Mutating a nanobody against a Bacillales DUF503 protein

The nanobody covers a patch of beta strands and neighboring loops on a DUF503 domain-containing protein from Bacillales, a surface where hydrophobic side chains lie among polar and charged ones. Every structure here is a model, and every effect on binding is calculated from such models, not measured.

Target sequence: MIIGTMTCHCRVPASTSLKDKRRVIKSVITRIKNRYNVSIAEVDMQDHQQLATIGMGVVANTKKQVERELNFALKVLDGEHELEVLSVDHWVG

Starting nanobody: QVQLQESGGGLVQAGGSLRLSCAASGSISSNAIMGWYRQAPGKQREFVAISVKGVTIYAGSVKGRFTISRDNAKNTVYLQMNSLEPEDTAVYYCNVENNGKLYWGQGTQVTVSA

Folding the sequences together gives this model.
């Protein structure tokens, strides 16, 4: 059993309210949940009007499969024009 | 209304250090995001570091070499850049988000020679 995670520190630069930030974050989380087998949530900075920390996790039989699913999910975050991915902390065990 | 003034850029040899400063005029919340972005010739502007109350975030390419700090009494953010590489050559921009408004400095040139 292989488990992998990504912790993605993100910014919503055009956000002017907590409601604005949460709308963008919920939209991208829902898109990822609908397309990929990834556990995903906002795990820190929930009350900041521009910052969000998104955690993602995958369990699979191989390191290749874990990394493939995590990288697909990360591409959705990178492709969201309202969202800036500032840094990614990656772990595979 | 916030105005930003960067300083501390220049020419330095690889392995050297520089310290950038950005002083903000006007009233800045202690909860404001203050930070640095950079743009190399022919490339898109990229994130370097931010400081917001209790949190610092660094781009992976600068982690361990650059240190952001701020002096809230002076409304000033600093970027200590150590172990500089030619790939760090760029215009460095101060960026502030204060009460939902984004402000950018004019930029300061950093050039790292081999």
């Amino acid at each position: 059993m292989i488990i992998g995670t990504m912790t993605c520190h993100c910014r919503v630069p055009a956000s002017t309210s907590l409601k604005d930030k949460r709308r963008v974050i919920k939209s991208v989380i829902t898109r990822i949940k609908n397309r990929y087998n990834v556990s995903i949530a906002e795990v820190d900075m929930q009350d900041h009007q521009q910052l969000a920390t998104i955690g993602m996790g995958v369990v699979a039989n191989t390191k290749k499969q874990v990394e493939r699913e995590l990288n697909f999910a990360l591409k959705v975050l990178d492709g969201e024009h309202e969202l800036e991915v500032l840094s990614v902390d990656h772990w595979v065990g | 209304q916030v105005q930003l003034q960067e300083s501390g850029g220049g020419l330095v040899q690889a392995g050297g250090s520089l310290r950038l400063s950005c002083a903000a005029s006007g009233s800045i919340s202690s909860n404001a995001i203050m930070g640095w972005y950079r743009q190399a010739p022919g490339k898109q502007r990229e994130f370097v570091a931010i400081s917001v109350k209790g949190v610092t975030i660094y781009a992976g390419s600068v982690k361990g070499r650059f240190t952001i700090s701020r002096d809230n009494a002076k409304n000033t953010v600093y970027l200590q850049m150590n172990s500089l590489e030619p790939e760090d050559t760029a215009v460095y921009y101060c960026n502030v988000e204060n009460n939902g408004k984004l402000y950018w400095g004019q930029g300061t040139q950093v050039t790292v020679s081999a």

Residues are numbered sequentially along each chain, not by an antibody scheme. In the starting model, nanobody I33, I50 and V52 gather around target L51, while F47 and I57 rest on target L86. Nanobody Y37 and N95 hydrogen bond to target R11, and K63 forms a salt bridge with target D89. Each trial mutates the parent sequence, meaning the best nanobody so far, and is compared with it.

Trial 1 combines N95L and G100R in CDR3, and predicted affinity falls sharply. In the parent, N95 hydrogen bonds to target R11, and G100 just grazes target T16 and Q49. Leucine cannot form that bond, and arginine adds bulk and charge where there was no side chain. Either could matter, but the variant cannot be placed reliably on the target, so its contacts are unknown.

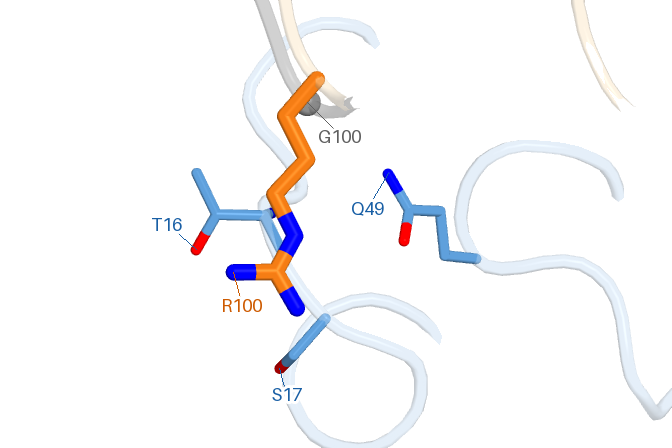
G100R near target T16, S17 and Q49, with the old residue in gray, the new one in orange and the target's residues in blue. Throughout, dashed lines are the polar contacts of just the one model drawn; the discussion ignores those that don't recur across predictions.

In trial 2, I57N with G100T is strongly disfavored by the calculation. I57, in CDR2, lies against target H9 and L86, and the smaller, polar asparagine is probably a poor partner for that leucine. With no dependable model of the complex, this cannot be separated from the loss of the flexible glycine.

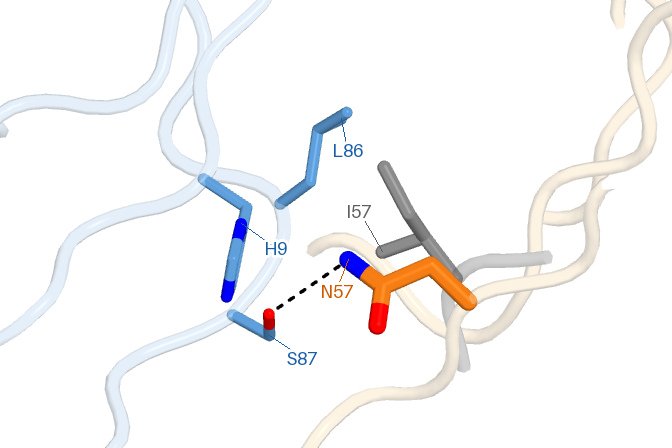
I57N beside target H9, L86 and S87.

Trial 3 introduces I50M and V52Y, which together are expected to reduce affinity. Both original CDR2 side chains press against target L51. A longer methionine and a bulky tyrosine may disturb that fit, although the variant's pose is too uncertain to show it.

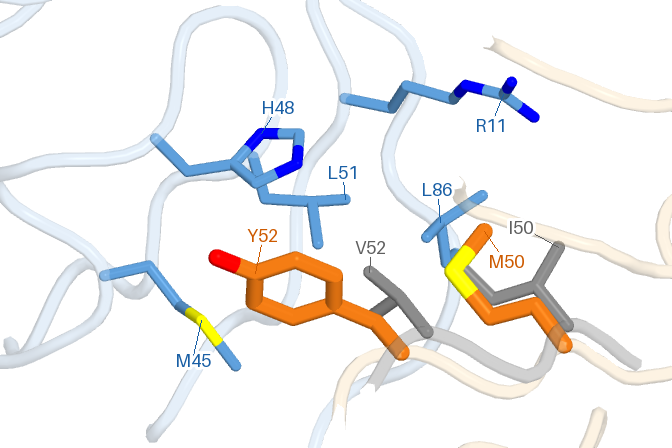
I50M and V52Y with target R11, M45, H48, L51 and L86.

With E97R and L102P in trial 4, predicted affinity decreases greatly. In the parent CDR3, E97 leans on target Q50, and L102 brushes target R11, P13 and Q50. No trustworthy pose emerges. Reversing a charge near target R11 could be costly, as could constraining the backbone with proline.

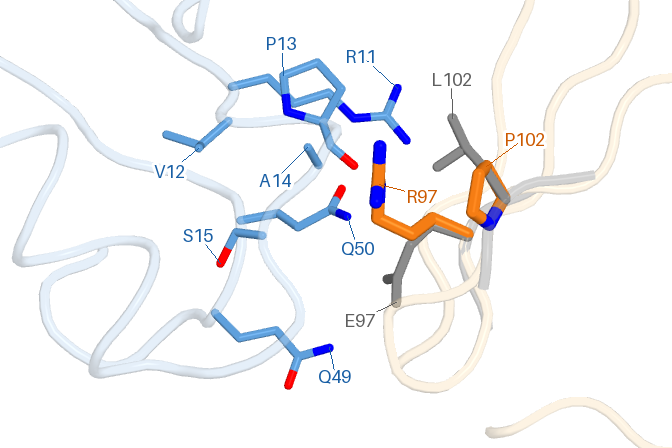
E97R and L102P, laid onto the parent's pose, near target R11, P13 and Q50.

Trial 5 pairs I50Y with A59F and is expected to hurt considerably. Aromatic rings replace an isoleucine that contacts target L51 and an alanine at the edge of target L86. Crowding is a plausible cause, but the model does not settle on a placement.

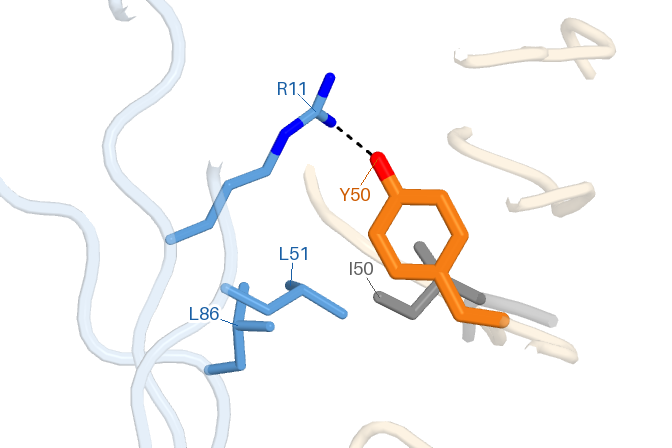
I50Y among target R11, L51 and L86.

V52Q and N95Q, in trial 6, are disfavored by the calculation. The first puts a polar group where valine meets target L51. The second keeps the amide that bonds to target R11 but moves it one carbon farther out, possibly spoiling the geometry. Again the pose is unreliable, and the nanobody stays as it began.

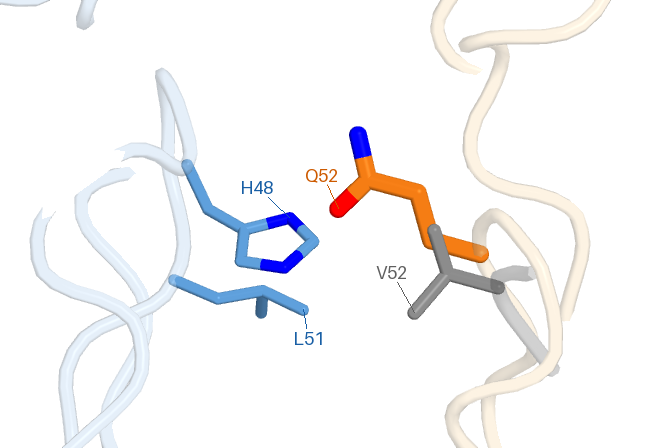
V52Q next to target H48 and L51.

Trial 7 makes A32S and L102N, and predicted affinity rises sharply. Where L102 only brushed the surface, N102 hydrogen bonds to target R11 and to the backbone of target P13. An amide, able both to donate and to accept, suits this polar spot. Position 32 in CDR1 has no steady contact as either residue, but the backbone of neighboring N31 gains a hydrogen bond to target H48. Both mutations may contribute, and both enter the parent sequence.

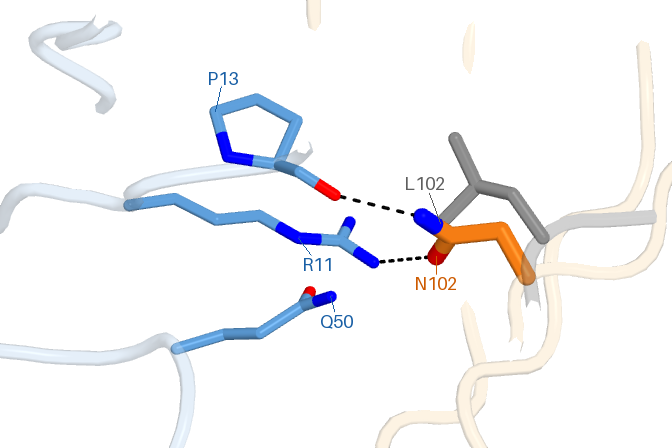
L102N with target R11, P13 and Q50.

In trial 8, I33T and V52L are expected to reduce affinity substantially. I33, in CDR1, rests against target R11, H48 and L51, whereas the smaller, polar threonine only skims H48. L52 trades target L51 for H48, and nanobody N31 loses its bond to that histidine. Nanobody V55 gains contact with target M45, which apparently does not make up for uncovering L51.

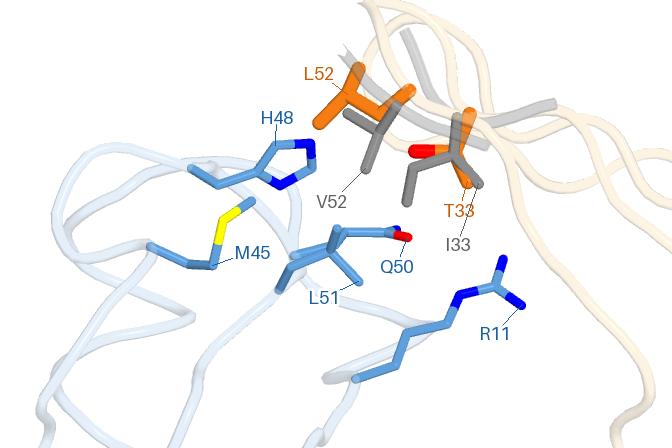
I33T and V52L amid target R11, M45, H48 and L51.

Trial 9 tries I33L and V52I at the same positions, and the calculation strongly disfavors them. L33 keeps target R11 and L51 but lets go of H48, while I52 touches both H48 and L51. The bond from nanobody N31 to target H48 disappears here too. Since both mutations are conservative, this patch appears to need a particular shape as well as hydrophobic character.

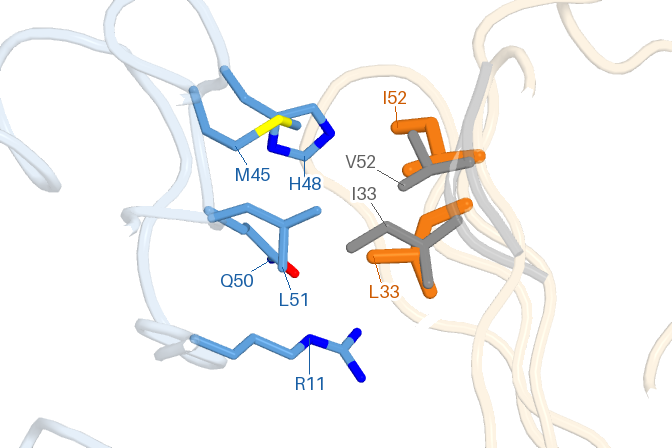
I33L and V52I amid target R11, M45, H48 and L51.

For V52E with I57Q in trial 10, predicted affinity falls steeply. The parent's side chains cover target L51 and L86, respectively. Burying a carboxylate and an amide against leucines would mean shedding water for little return, a likely explanation that the uncertain pose cannot confirm.

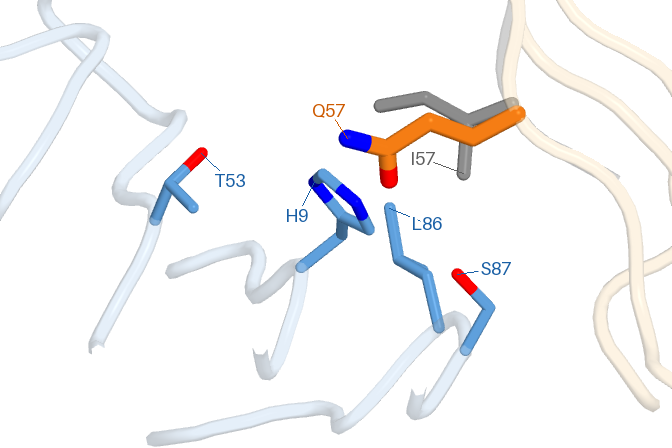
I57Q, laid onto the parent's pose, near target H9, T53, L86 and S87.

Trial 11 brings K53G and V55T into CDR2, and the pair is expected to enhance affinity. V55 touched target M45 in the starting model, but neither position has a steady contact in the current parent or in the variant. The contacts therefore do not explain the gain, though glycine might let the loop turn more easily. Both mutations are carried forward.

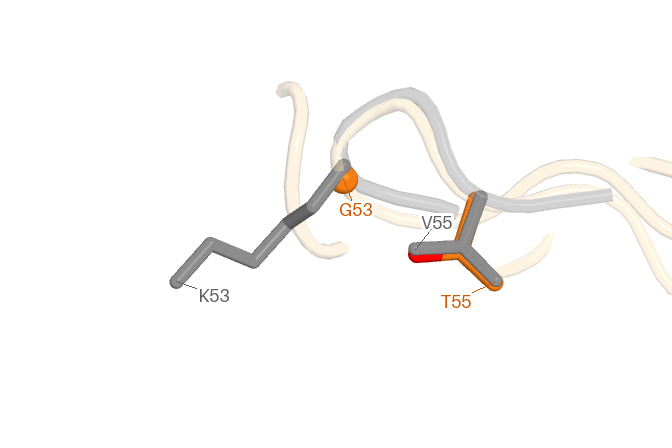
K53G and V55T, with no target residue close enough to be drawn.

In trial 12, I28L and I50L are favored by the calculation. Position 28 in CDR1 makes no steady contact before or after. L50 gives up isoleucine's firm contact with target L51 and lightly touches R11, L51 and L86, while nanobody N31 now also nestles against target H48. A small resettling of the loops may be responsible, and neither mutation can be credited alone. Both join the parent sequence.

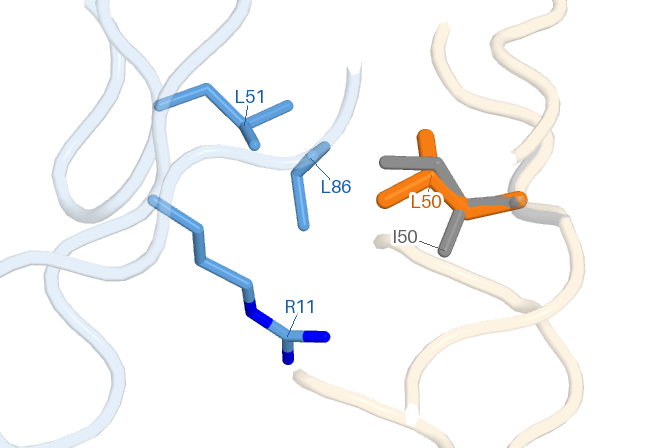
I50L among target R11, L51 and L86.

Trial 13 tests N31Y with L50W, and predicted affinity decreases markedly. N31 lies against target H48 and bonds to it through the backbone, while L50 sits loosely among target R11, L51 and L86. The variant has no reliable pose. As with tyrosine earlier, position 50 may lack room for a ring.

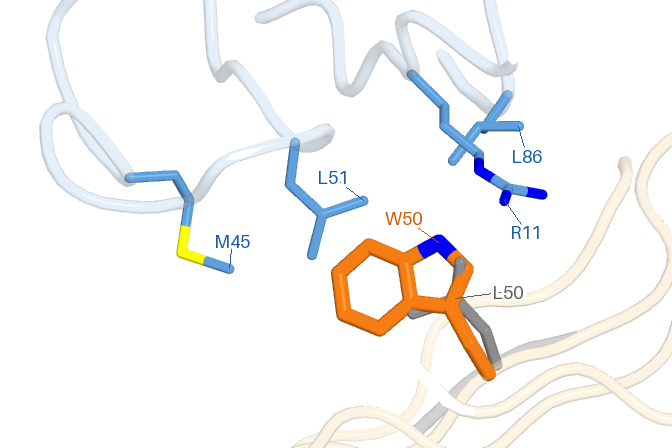
L50W with target R11, M45, L51 and L86.

N95L and G100K, in trial 14, are expected to hurt badly. L95 hardly reaches target R11, so the hydrogen bond is gone, and nanobody I33 also loses contact with that arginine. K100 settles on target T16, which glycine only grazed, and nanobody N102 gains a bond to target Q50. These additions seem a poor exchange for the hold on R11.

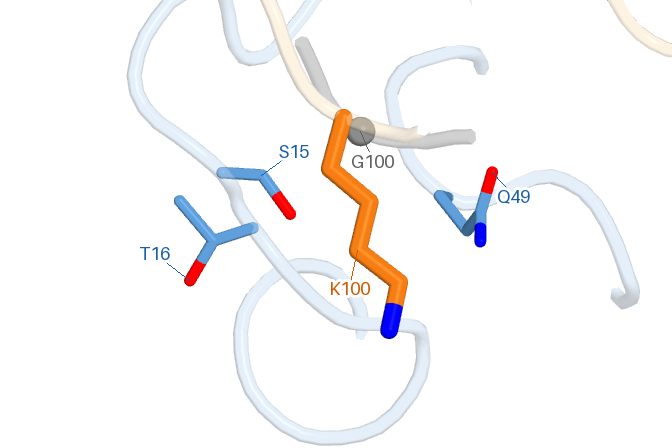
G100K beside target S15, T16 and Q49.

Trial 15 combines L50M and G100H, and predicted affinity drops far below the parent's. M50 fits more closely than leucine against target R11, L51 and L86. H100 contacts target T16 and Q49 and hydrogen bonds to the T16 backbone. Yet nanobody I33 comes away from target R11, and the added contacts do not account for the result. Larger side chains may be displacing the nanobody, or CDR3 may need its glycine.

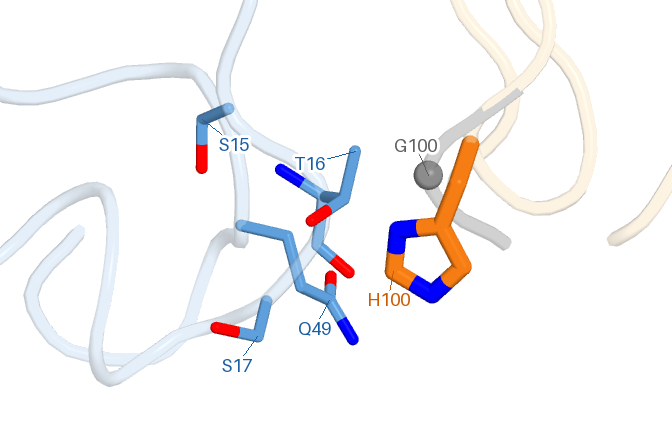
G100H beside target S15, T16, S17 and Q49.

In trial 16, N31T and N102S are expected to reduce affinity. T31 preserves the backbone bond to target H48 but no longer packs against it. S102 loses the bonds to target R11 and P13, probably because serine is too short to span them. This supports a role for asparagine at 102, though the mutation is not tested alone.

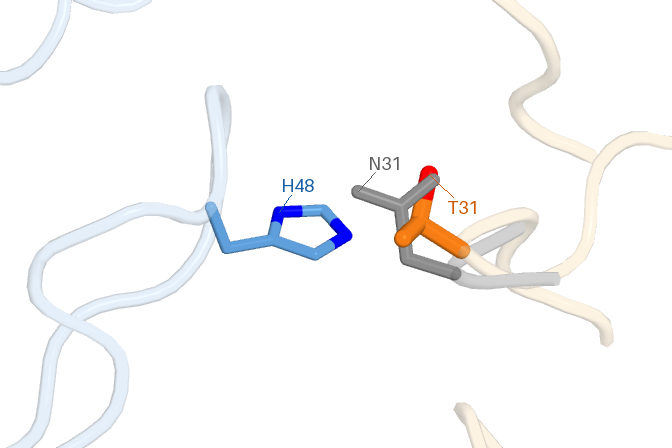
N31T next to target H48.

Trial 17 pairs I33V with A59R, and the calculation disfavors the result. One carbon smaller than isoleucine, V33 keeps target L51 but loses R11 and H48. R59 only grazes target L86, as alanine did, and nanobody I57 slips off that leucine. Thinner packing at both sites is the likely cost.

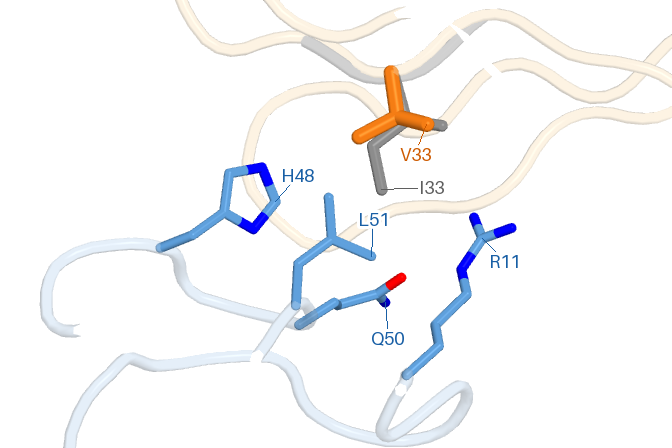
I33V with target R11, H48, Q50 and L51.

With I33F and N99K in trial 18, predicted affinity falls. F33 retains contact with target R11, H48 and L51, and K99 in CDR3 brushes target Q49 just as asparagine did. Nanobody L50 moves onto target L51, but I57 leaves target L86. The ring may shift the interface slightly, although the added charge could also contribute.

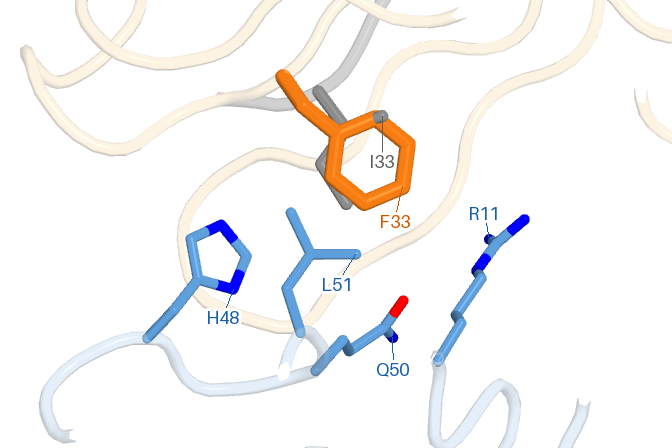
I33F with target R11, H48, Q50 and L51.

The best design overall is the one from trial 12, carrying I28L, A32S, I50L, K53G, V55T and L102N. Its interface is modeled with confidence, and its predicted affinity is far above that of the starting nanobody.

Final nanobody: QVQLQESGGGLVQAGGSLRLSCAASGSLSSNSIMGWYRQAPGKQREFVALSVGGTTIYAGSVKGRFTISRDNAKNTVYLQMNSLEPEDTAVYYCNVENNGKNYWGQGTQVTVSA

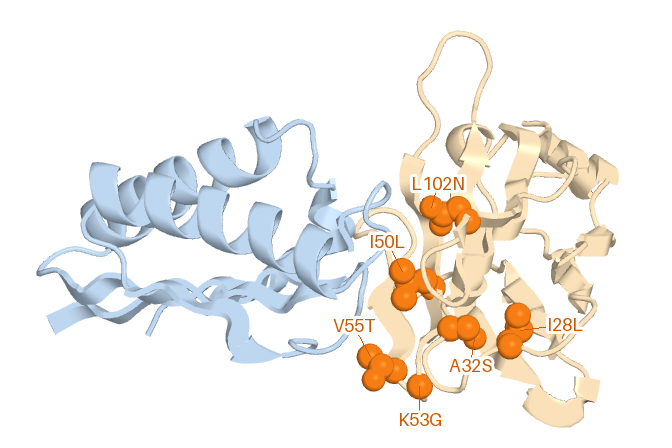
The final complex, with the target in pale blue, the nanobody in pale orange and the side chains that differ from the start as orange spheres.

Against this target, the predictions favor polar partners around R11 and closely fitted hydrophobic side chains over L51 and L86. Target R11 takes hydrogen bonds from nanobody Y37, N95 and N102, with Y37 also bonding to target E84 and N102 to the P13 backbone. The preferred hydrophobic set is isoleucine at 33, spanning target R11, H48 and L51, valine at 52 against target M45 and L51, and F47 and I57 over target L86, with a lightly touching leucine at 50. Around this core, nanobody N31 holds target H48, E97 rests on target Q50, and K63 pairs with target D89.

The predictions disfavor variants with polar residues at 52 or 57, aromatic rings or methionine at 50, or replacements for I33, N95 or G100. Because every mutation comes with a partner, these preferences are inferred from combinations. Added contacts alone do not raise predicted affinity, and the favored designs are those that keep the hold on target R11, H48, L51 and L86 intact.